Designing a minibinder for a DUF2118 domain-containing protein

An exposed beta strand poses two chemical problems at once. Its backbone needs hydrogen-bond partners in the proper geometry, and the side chains around it need a complementary surface. The target here, a DUF2118 domain-containing protein, presents such a strand beside loops bearing both nonpolar and charged residues.

Target sequence: MLTDVFPTTAHEKAVPGVVSQVAAPFVGVVTPLVSEGDRVRAGDPVALIEAMKMEAVITAPVDGTVSRLAIADPQSVEGGDLLIVL

The starting minibinder, 70 residues long: PLRLEFRLPSGMRVTVYADGDIEVEYDEGVDEEFSDELYDRLRELARLLPTDPGAAERIFNLLADWAEQQ

Modelled complex:
């Protein structure tokens, strides 16, 4: 009988090189700033990441429309976790 | 990305631009200043933002280490 209860990583990893996939740049707690269906331009804020009592703004890498939020609000992430699909 | 915006624990706000410009704003009463050495390191890392996927983390860690020592 298996009694191992791992907190399974709930997050999908961003595919390297796919610019429409917005990835966490490092470990932290992410709060989305946009909703599915929102139009964004390259450089627009799309999420906040907090770690070590600091906040950083994650920005859209390209123009696009938010097609999917891959995270709940707020949520712990690791570097490379998928946050938003444009 | 064109820029990164950070909010430090003291309330300082640091904006790092990919062309190497660094802007610092802070709330009234904050008595903290970046050394010339820190500005130089931030500028160097900022210029890497367009080409180095790890540059954002390096900037974040540099600012976090500095903030801890204040």
């Amino acid at each position: 009988m298996l009694t191992d209860v791992f907190p399974t990583t709930a997050h999908e990893k961003a595919v390297p090189g796919v610019v429409s996939q917005v990835a966490a740049p490092f470990v932290g707690v992410v709060t989305p700033l946009v909703s599915e269906g929102d139009r964004v331009r390259a450089g627009d804020p799309v999420a906040l990441i907090e770690a070590m009592k600091m906040e950083a703004v994650i920005t859209a890498p390209v123009d696009g429309t938010v097609s999917r939020l891959a995270i709940a609000d707020p949520q712990s992430v690791e570097g490379g976790d998928l946050l938003i699909v444009l | 990305p064109l820029r990164l915006e950070f909010r430090l624990p003291s309330g300082m706000r640091v904006t790092v631009y990919a062309d190497g410009d660094i802007e610092v704003e802070y709330d009234e009463g904050v008595d903290e200043e970046f050394s010339d050495e820190l500005y130089d390191r931030l500028r160097e890392l900022a210029r890497l933002l367009p080409t180095d996927p790890g540059a954002a983390e390096r900037i974040f860690n540099l600012l976090a280490d500095w903030a801890e020592q204040q």

The binder's first strand pairs with the target backbone at Glu55 and Val57, while its second helix rests against target Phe26, Ala51, Met52 and Met54. All structures and outcomes here come from computed predictions, not measurements. Each step makes one substitution in the current lead, which at first is the starting design.

Binder Phe60, on the second helix, lies against target Phe26, Ala51, Met52 and Met54. Is complex formation predicted to be favoured or disfavoured by F60W? Neither; it is about the same, and Phe60 stays. Tryptophan keeps those contacts and reaches target Glu55 and Ala56, while binder Phe6 loses touch with target Met54. The gains and the loss may cancel.

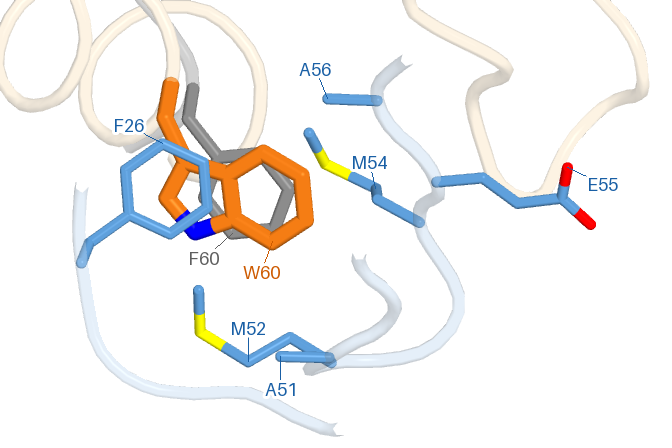
F60W, with the old side chain in gray, the new one in orange, and target Phe26, Ala51, Met52, Met54, Glu55 and Ala56 in blue. Each close-up shows one of several predicted models, with close polar atoms joined by dashes; some don't hold up in repeat predictions, and the text doesn't count them.

Binder Asp27 sits in a loop with no lasting target contact. Is the D27P variant predicted to bind more strongly than the current lead? No, it is equivalent and is set aside. Proline makes no steady contact either, so any stiffening of this loop probably matters little to the interface.

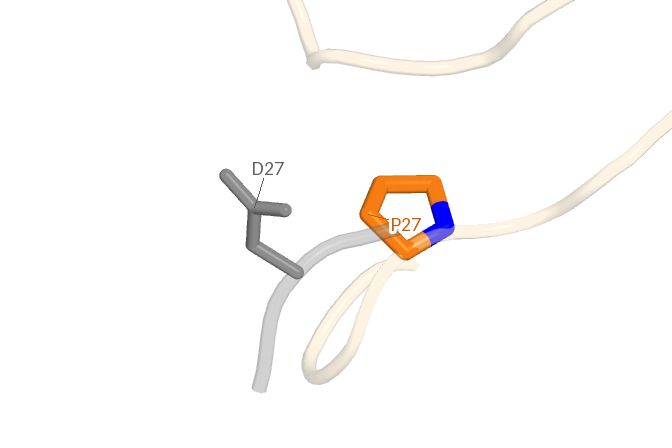
D27P, with no target residue near enough to be drawn.

Binder Leu63, on the second helix, only grazes target Met54. Does L63K leave predicted binding intact? No, it impairs it severely, and Leu63 stays. The variant cannot be placed on the target with confidence. Leucine may help hold the binder's helix against its strand, a nonpolar role that would suit a charged lysine poorly.

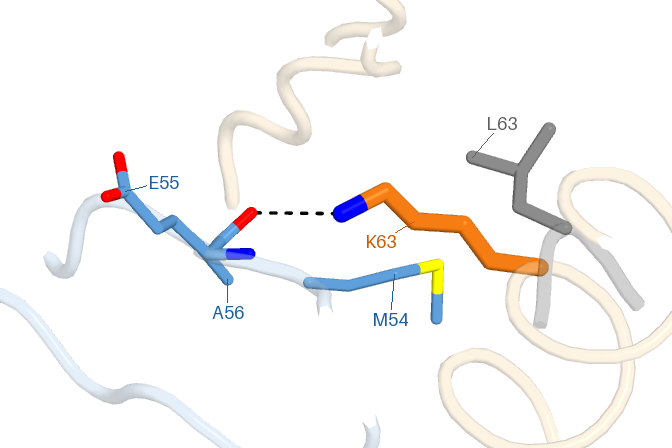
L63K, with target Met54, Glu55 and Ala56.

Binder Glu5, on the first strand, rests on target Val57 and shares a backbone hydrogen bond with it. Indicate whether E5I raises, lowers or preserves modelled binding. It preserves it, and the lead is unchanged. Isoleucine keeps both interactions, and binder Phe6 gains contact with target Phe26. A more nonpolar side chain alone seems to add little here.

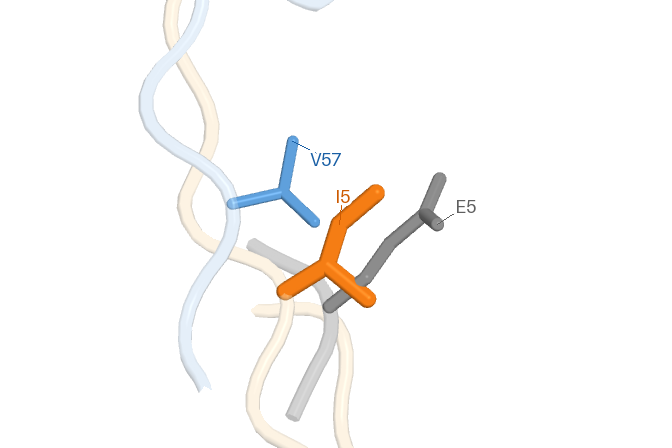
E5I beside target Val57.

Binder Arg7, on the same strand, pairs its backbone with that of target Glu55. Is complex formation expected to be favoured or disfavoured by R7K? Neither, so Arg7 remains. Lysine keeps the hydrogen bond and lies against Glu55. Both side chains are long and positive, which probably makes them interchangeable beside this acidic residue.

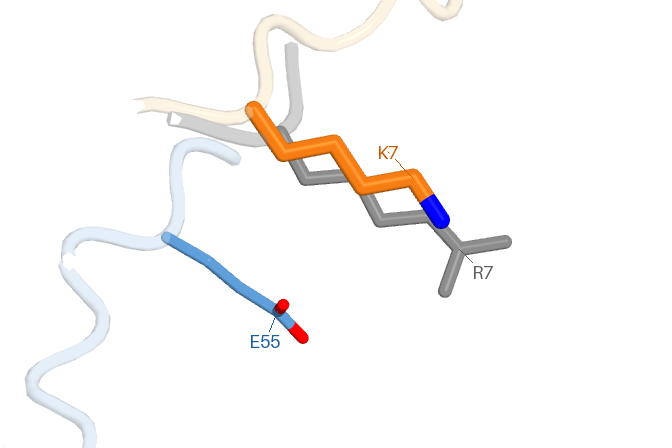
R7K beside target Glu55.

Binder Leu63, with its faint contact to target Met54, is next replaced by glycine. Is the L63G variant a stronger predicted binder than the current lead? No, it is far weaker and is dropped. As with lysine, no reliable bound arrangement emerges. Glycine removes the side chain and tends to loosen helices, so both results suggest that leucine supports the shape of the binding face.

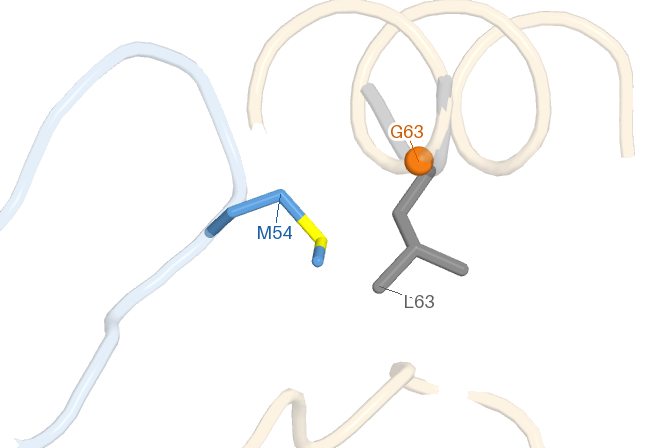
L63G beside target Met54.

Binder Leu4, on the first strand, just brushes target Val57. Does L4M leave computed binding intact? Yes, and it improves it, making this variant the current lead. Met4 lightly touches target Ala56 instead, and binder Phe6 loses its contact with target Met54. Flexible methionine may fit more easily than branched leucine, but these contacts do not explain the gain.

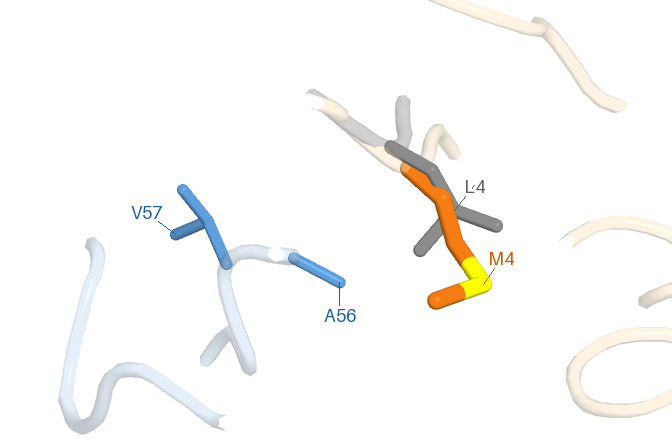
L4M, with target Ala56 and Val57.

Binder Glu5 still leans on target Val57 and bonds to its backbone. Indicate whether E5P raises, lowers or preserves predicted binding. It raises it, and Pro5 joins Met4 in the current lead. Both interactions with Val57 survive, and binder Arg3 gains a backbone hydrogen bond to target Thr59. Proline has no amide hydrogen to donate, but its carbonyl can still accept one. Its ring may hold this stretch in a shape suited to pairing.

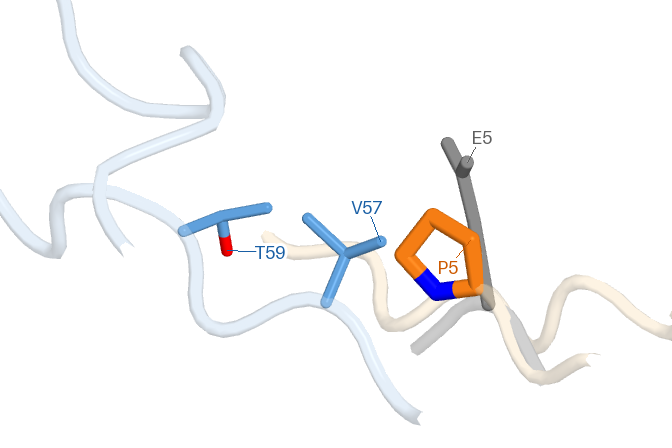
E5P, with target Val57 and Thr59.

In this lead, binder Arg7 both lies along target Glu55 and pairs with its backbone. Is modelled complex formation favoured or disfavoured by R7N? Disfavoured, so Arg7 is kept. Asparagine retains the backbone bond and trades the packing for another hydrogen bond to Glu55. Since lysine is tolerated, the likely loss is length, positive charge or both.

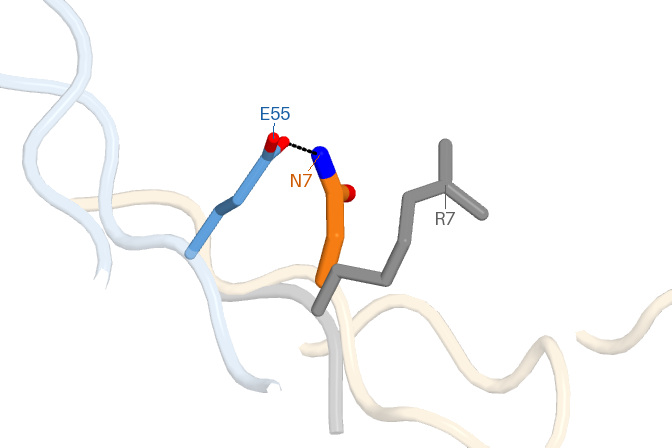
R7N beside target Glu55.

The binder's own Ala56, on the second helix, is only just in reach of target Pro25 and Phe26. Is the A56M variant expected to bind more strongly than the current lead? No, far more weakly, and alanine stays. Methionine settles against target Pro25, but there may be too little room for it without shifting the helix.

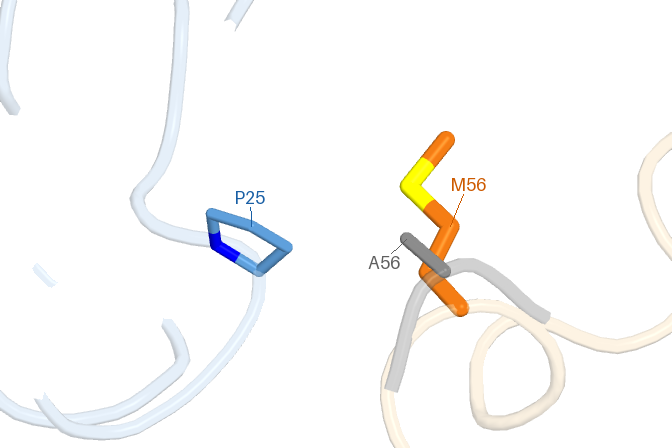
Binder substitution A56M beside target Pro25.

Binder Pro9, in the loop after the first strand, sits against target Lys53 and Met54. Does P9R leave predicted binding intact? No, it impairs it and is not kept. Arginine still touches Lys53 but loses Met54, and it brings two positive charges close together. Repulsion probably adds to the cost of losing proline's packing and rigidity.

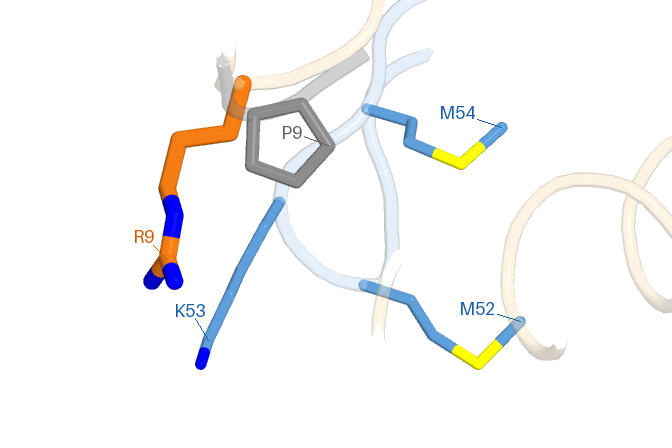
P9R, with target Met52, Lys53 and Met54.

Binder Phe60 still covers target Phe26, Ala51, Met52 and Met54. Indicate whether F60V raises, lowers or preserves computed binding. It preserves it, and the lead stands. Valine loses target Ala51 but holds the others, while binder Ala56 comes to rest on target Phe26. An aromatic ring thus appears unnecessary, and closer packing nearby may offset the smaller side chain.

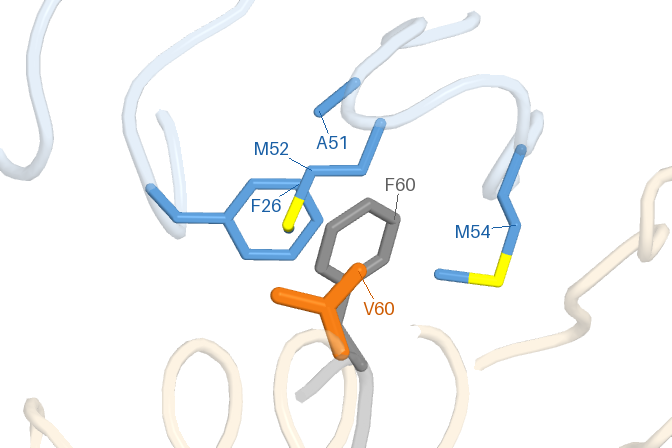
F60V, with target Phe26, Ala51, Met52 and Met54.

Another step adds a hydroxyl to binder Phe60, within that same nonpolar patch. Is complex formation predicted to be favoured or disfavoured by F60Y? Strongly disfavoured, and the substitution is discarded. Tyrosine keeps all of phenylalanine's contacts and adds a hydrogen bond to the backbone of target Ala51. Bulk alone is an unlikely cause, because tryptophan is tolerated in the starting design. Stripping water from the hydroxyl, or making room for it at the ring's tip, may cost more than the bond repays.

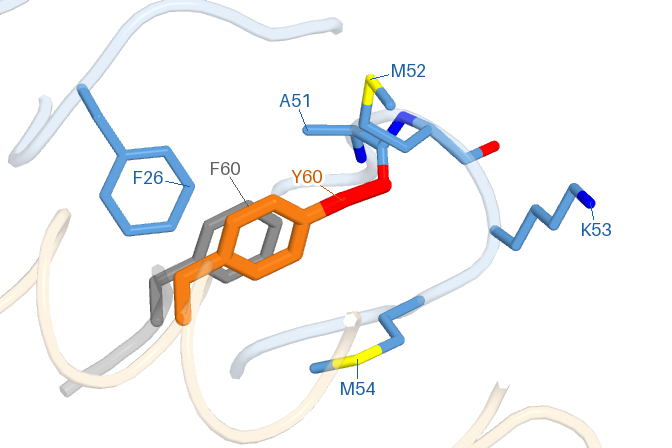
F60Y, with target Phe26, Ala51, Met52, Lys53 and Met54.

Binder Pro5 touches target Val57 and pairs with its backbone. Is the P5Y variant a stronger modelled binder than the current lead? No, it is much weaker, so Pro5 remains. Tyrosine makes the same kinds of contact with Val57, which leaves the drop unexplained by contacts. Loss of proline's backbone restraint is a plausible cause.

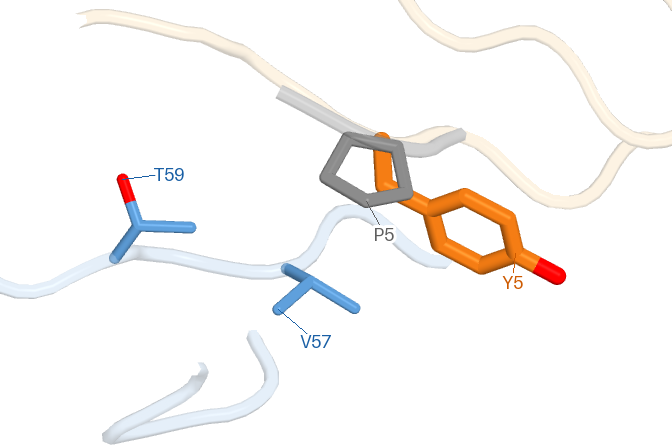
P5Y, with target Val57 and Thr59.

Binder Pro9, against target Lys53 and Met54, is now exchanged for an acid. Does P9D leave expected binding intact? No, it impairs it, and proline stays. Aspartate touches Lys53 and forms a backbone hydrogen bond with it, but gives up Met54. As either charge does worse here, the shared cause is probably the loss of proline's shape and nonpolar contact.

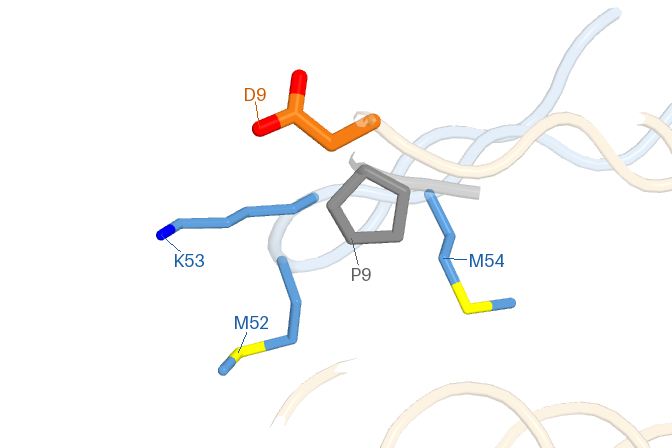
P9D, with target Met52, Lys53 and Met54.

Binder Pro5, paired with and resting on target Val57, is changed to alanine. Indicate whether P5A raises, lowers or preserves predicted binding. It lowers it sharply and is not adopted. Alanine retains both the hydrogen bond and the packing. With small and large replacements both falling short, and isoleucine no better than glutamate, proline's advantage seems to lie in backbone geometry.

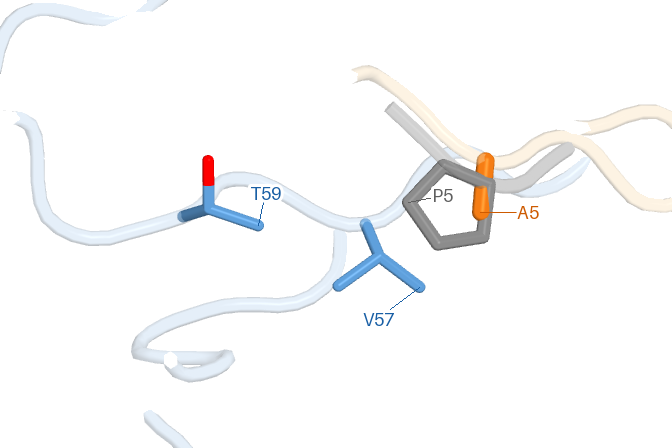
P5A, with target Val57 and Thr59.

Binder Arg3, early in the first strand, bonds through its backbone to target Thr59. Is computed complex formation favoured or disfavoured by R3H? Neither, and the lead keeps Arg3. Histidine retains the bond and adds contact with target Gly43. A bond made by the main chain presumably depends little on which of these side chains is attached.

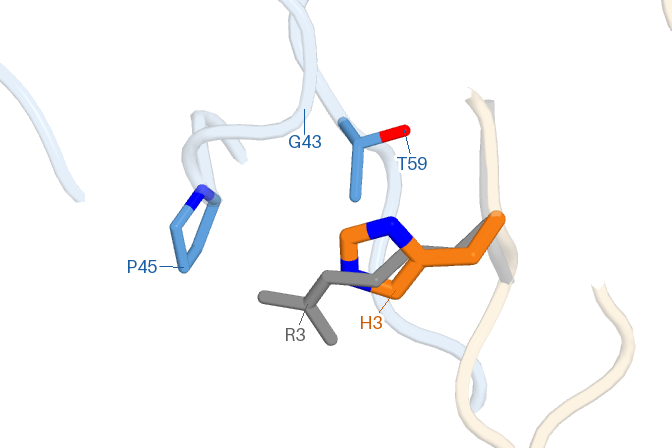
R3H, with target Gly43, Pro45 and Thr59.

Binder Phe60, among target Phe26, Ala51, Met52 and Met54, is replaced by leucine. Is the F60L variant predicted to bind more strongly than the current lead? Yes, and it becomes the lead. Leucine keeps all those contacts, while binder Ala56 settles on target Phe26 and binder Arg3 on target Thr59. It may be compact enough to let the helix sit close, as valine seems to, yet long enough to reach target Ala51.

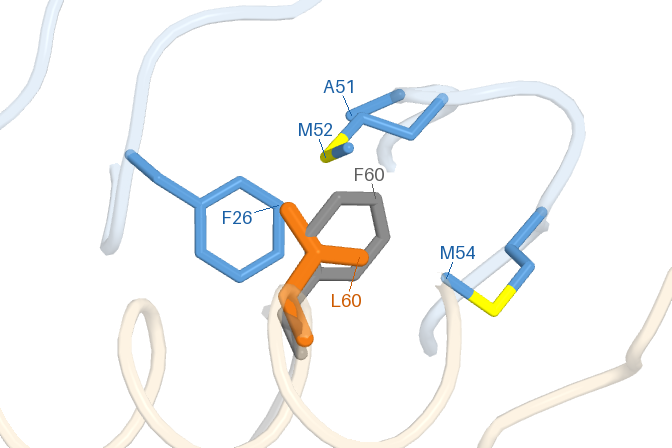
F60L, with target Phe26, Ala51, Met52 and Met54.

Binder Asn61, on the second helix, makes glancing contact with target Met52. Does N61L leave modelled binding intact? Yes, essentially untouched, and Asn61 stays. Leucine rests more fully on Met52, and binder Leu2 gains contact with target Ala42. These additions may be too peripheral to matter.

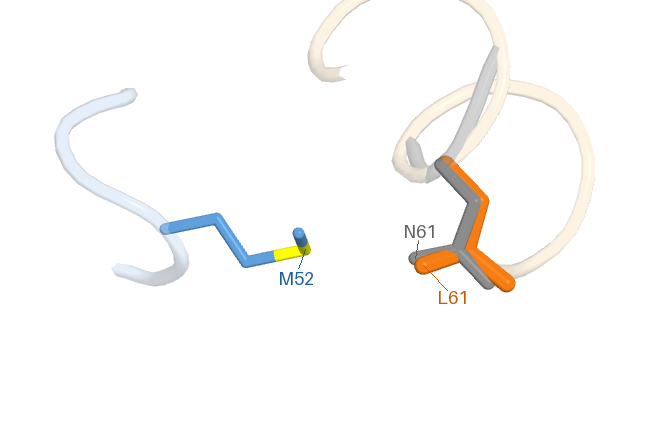
N61L beside target Met52.

The best design overall carries L4M, E5P and F60L. It is predicted to bind far better than the starting design, and its interface is modelled with confidence.

Final sequence: PLRMPFRLPSGMRVTVYADGDIEVEYDEGVDEEFSDELYDRLRELARLLPTDPGAAERILNLLADWAEQQ

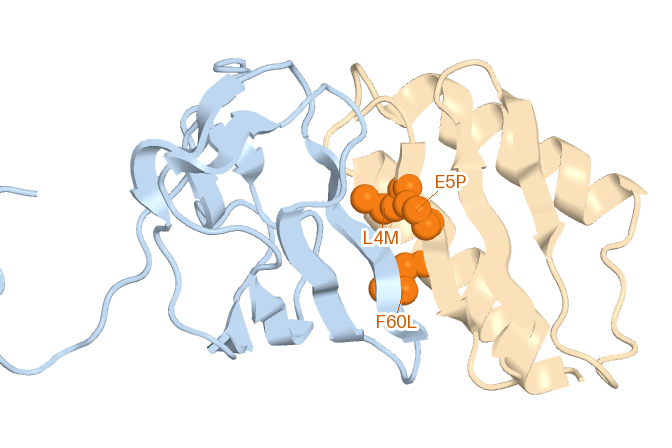
The whole final complex, with the target in pale blue, the binder in pale orange and the side chains that differ from the start as orange spheres.

The predictions favour a binder strand that pairs with target Glu55 and Val57 through positions 7 and 5, and reaches target Gly43 and Thr59 through position 3. Along that stretch they prefer methionine at 4, proline at 5, a long positive side chain at 7 and proline in the loop at 9, while 3 accepts arginine or histidine. In the final complex, binder Met4, Phe6 and Leu8 add nonpolar contact with target Pro25, Ala56 and Met54, respectively.

On the binder's helix, they favour a medium-sized nonpolar side chain at 60, with leucine the best of those tried, to cover target Phe26, Ala51, Met52 and Met54. Around it, binder Ala56 and Glu57 meet target Phe26, binder Leu63 meets target Met54, and binder Ala64 meets target Met52.

The predictions argue against tyrosine at binder position 60, a long side chain such as methionine at 56, lysine or glycine at 63, asparagine at 7, and replacing the proline at 5 or 9. Extra contacts or hydrogen bonds do not reliably help at this site, which appears to reward a restrained strand beside a closely seated, nonpolar helix face.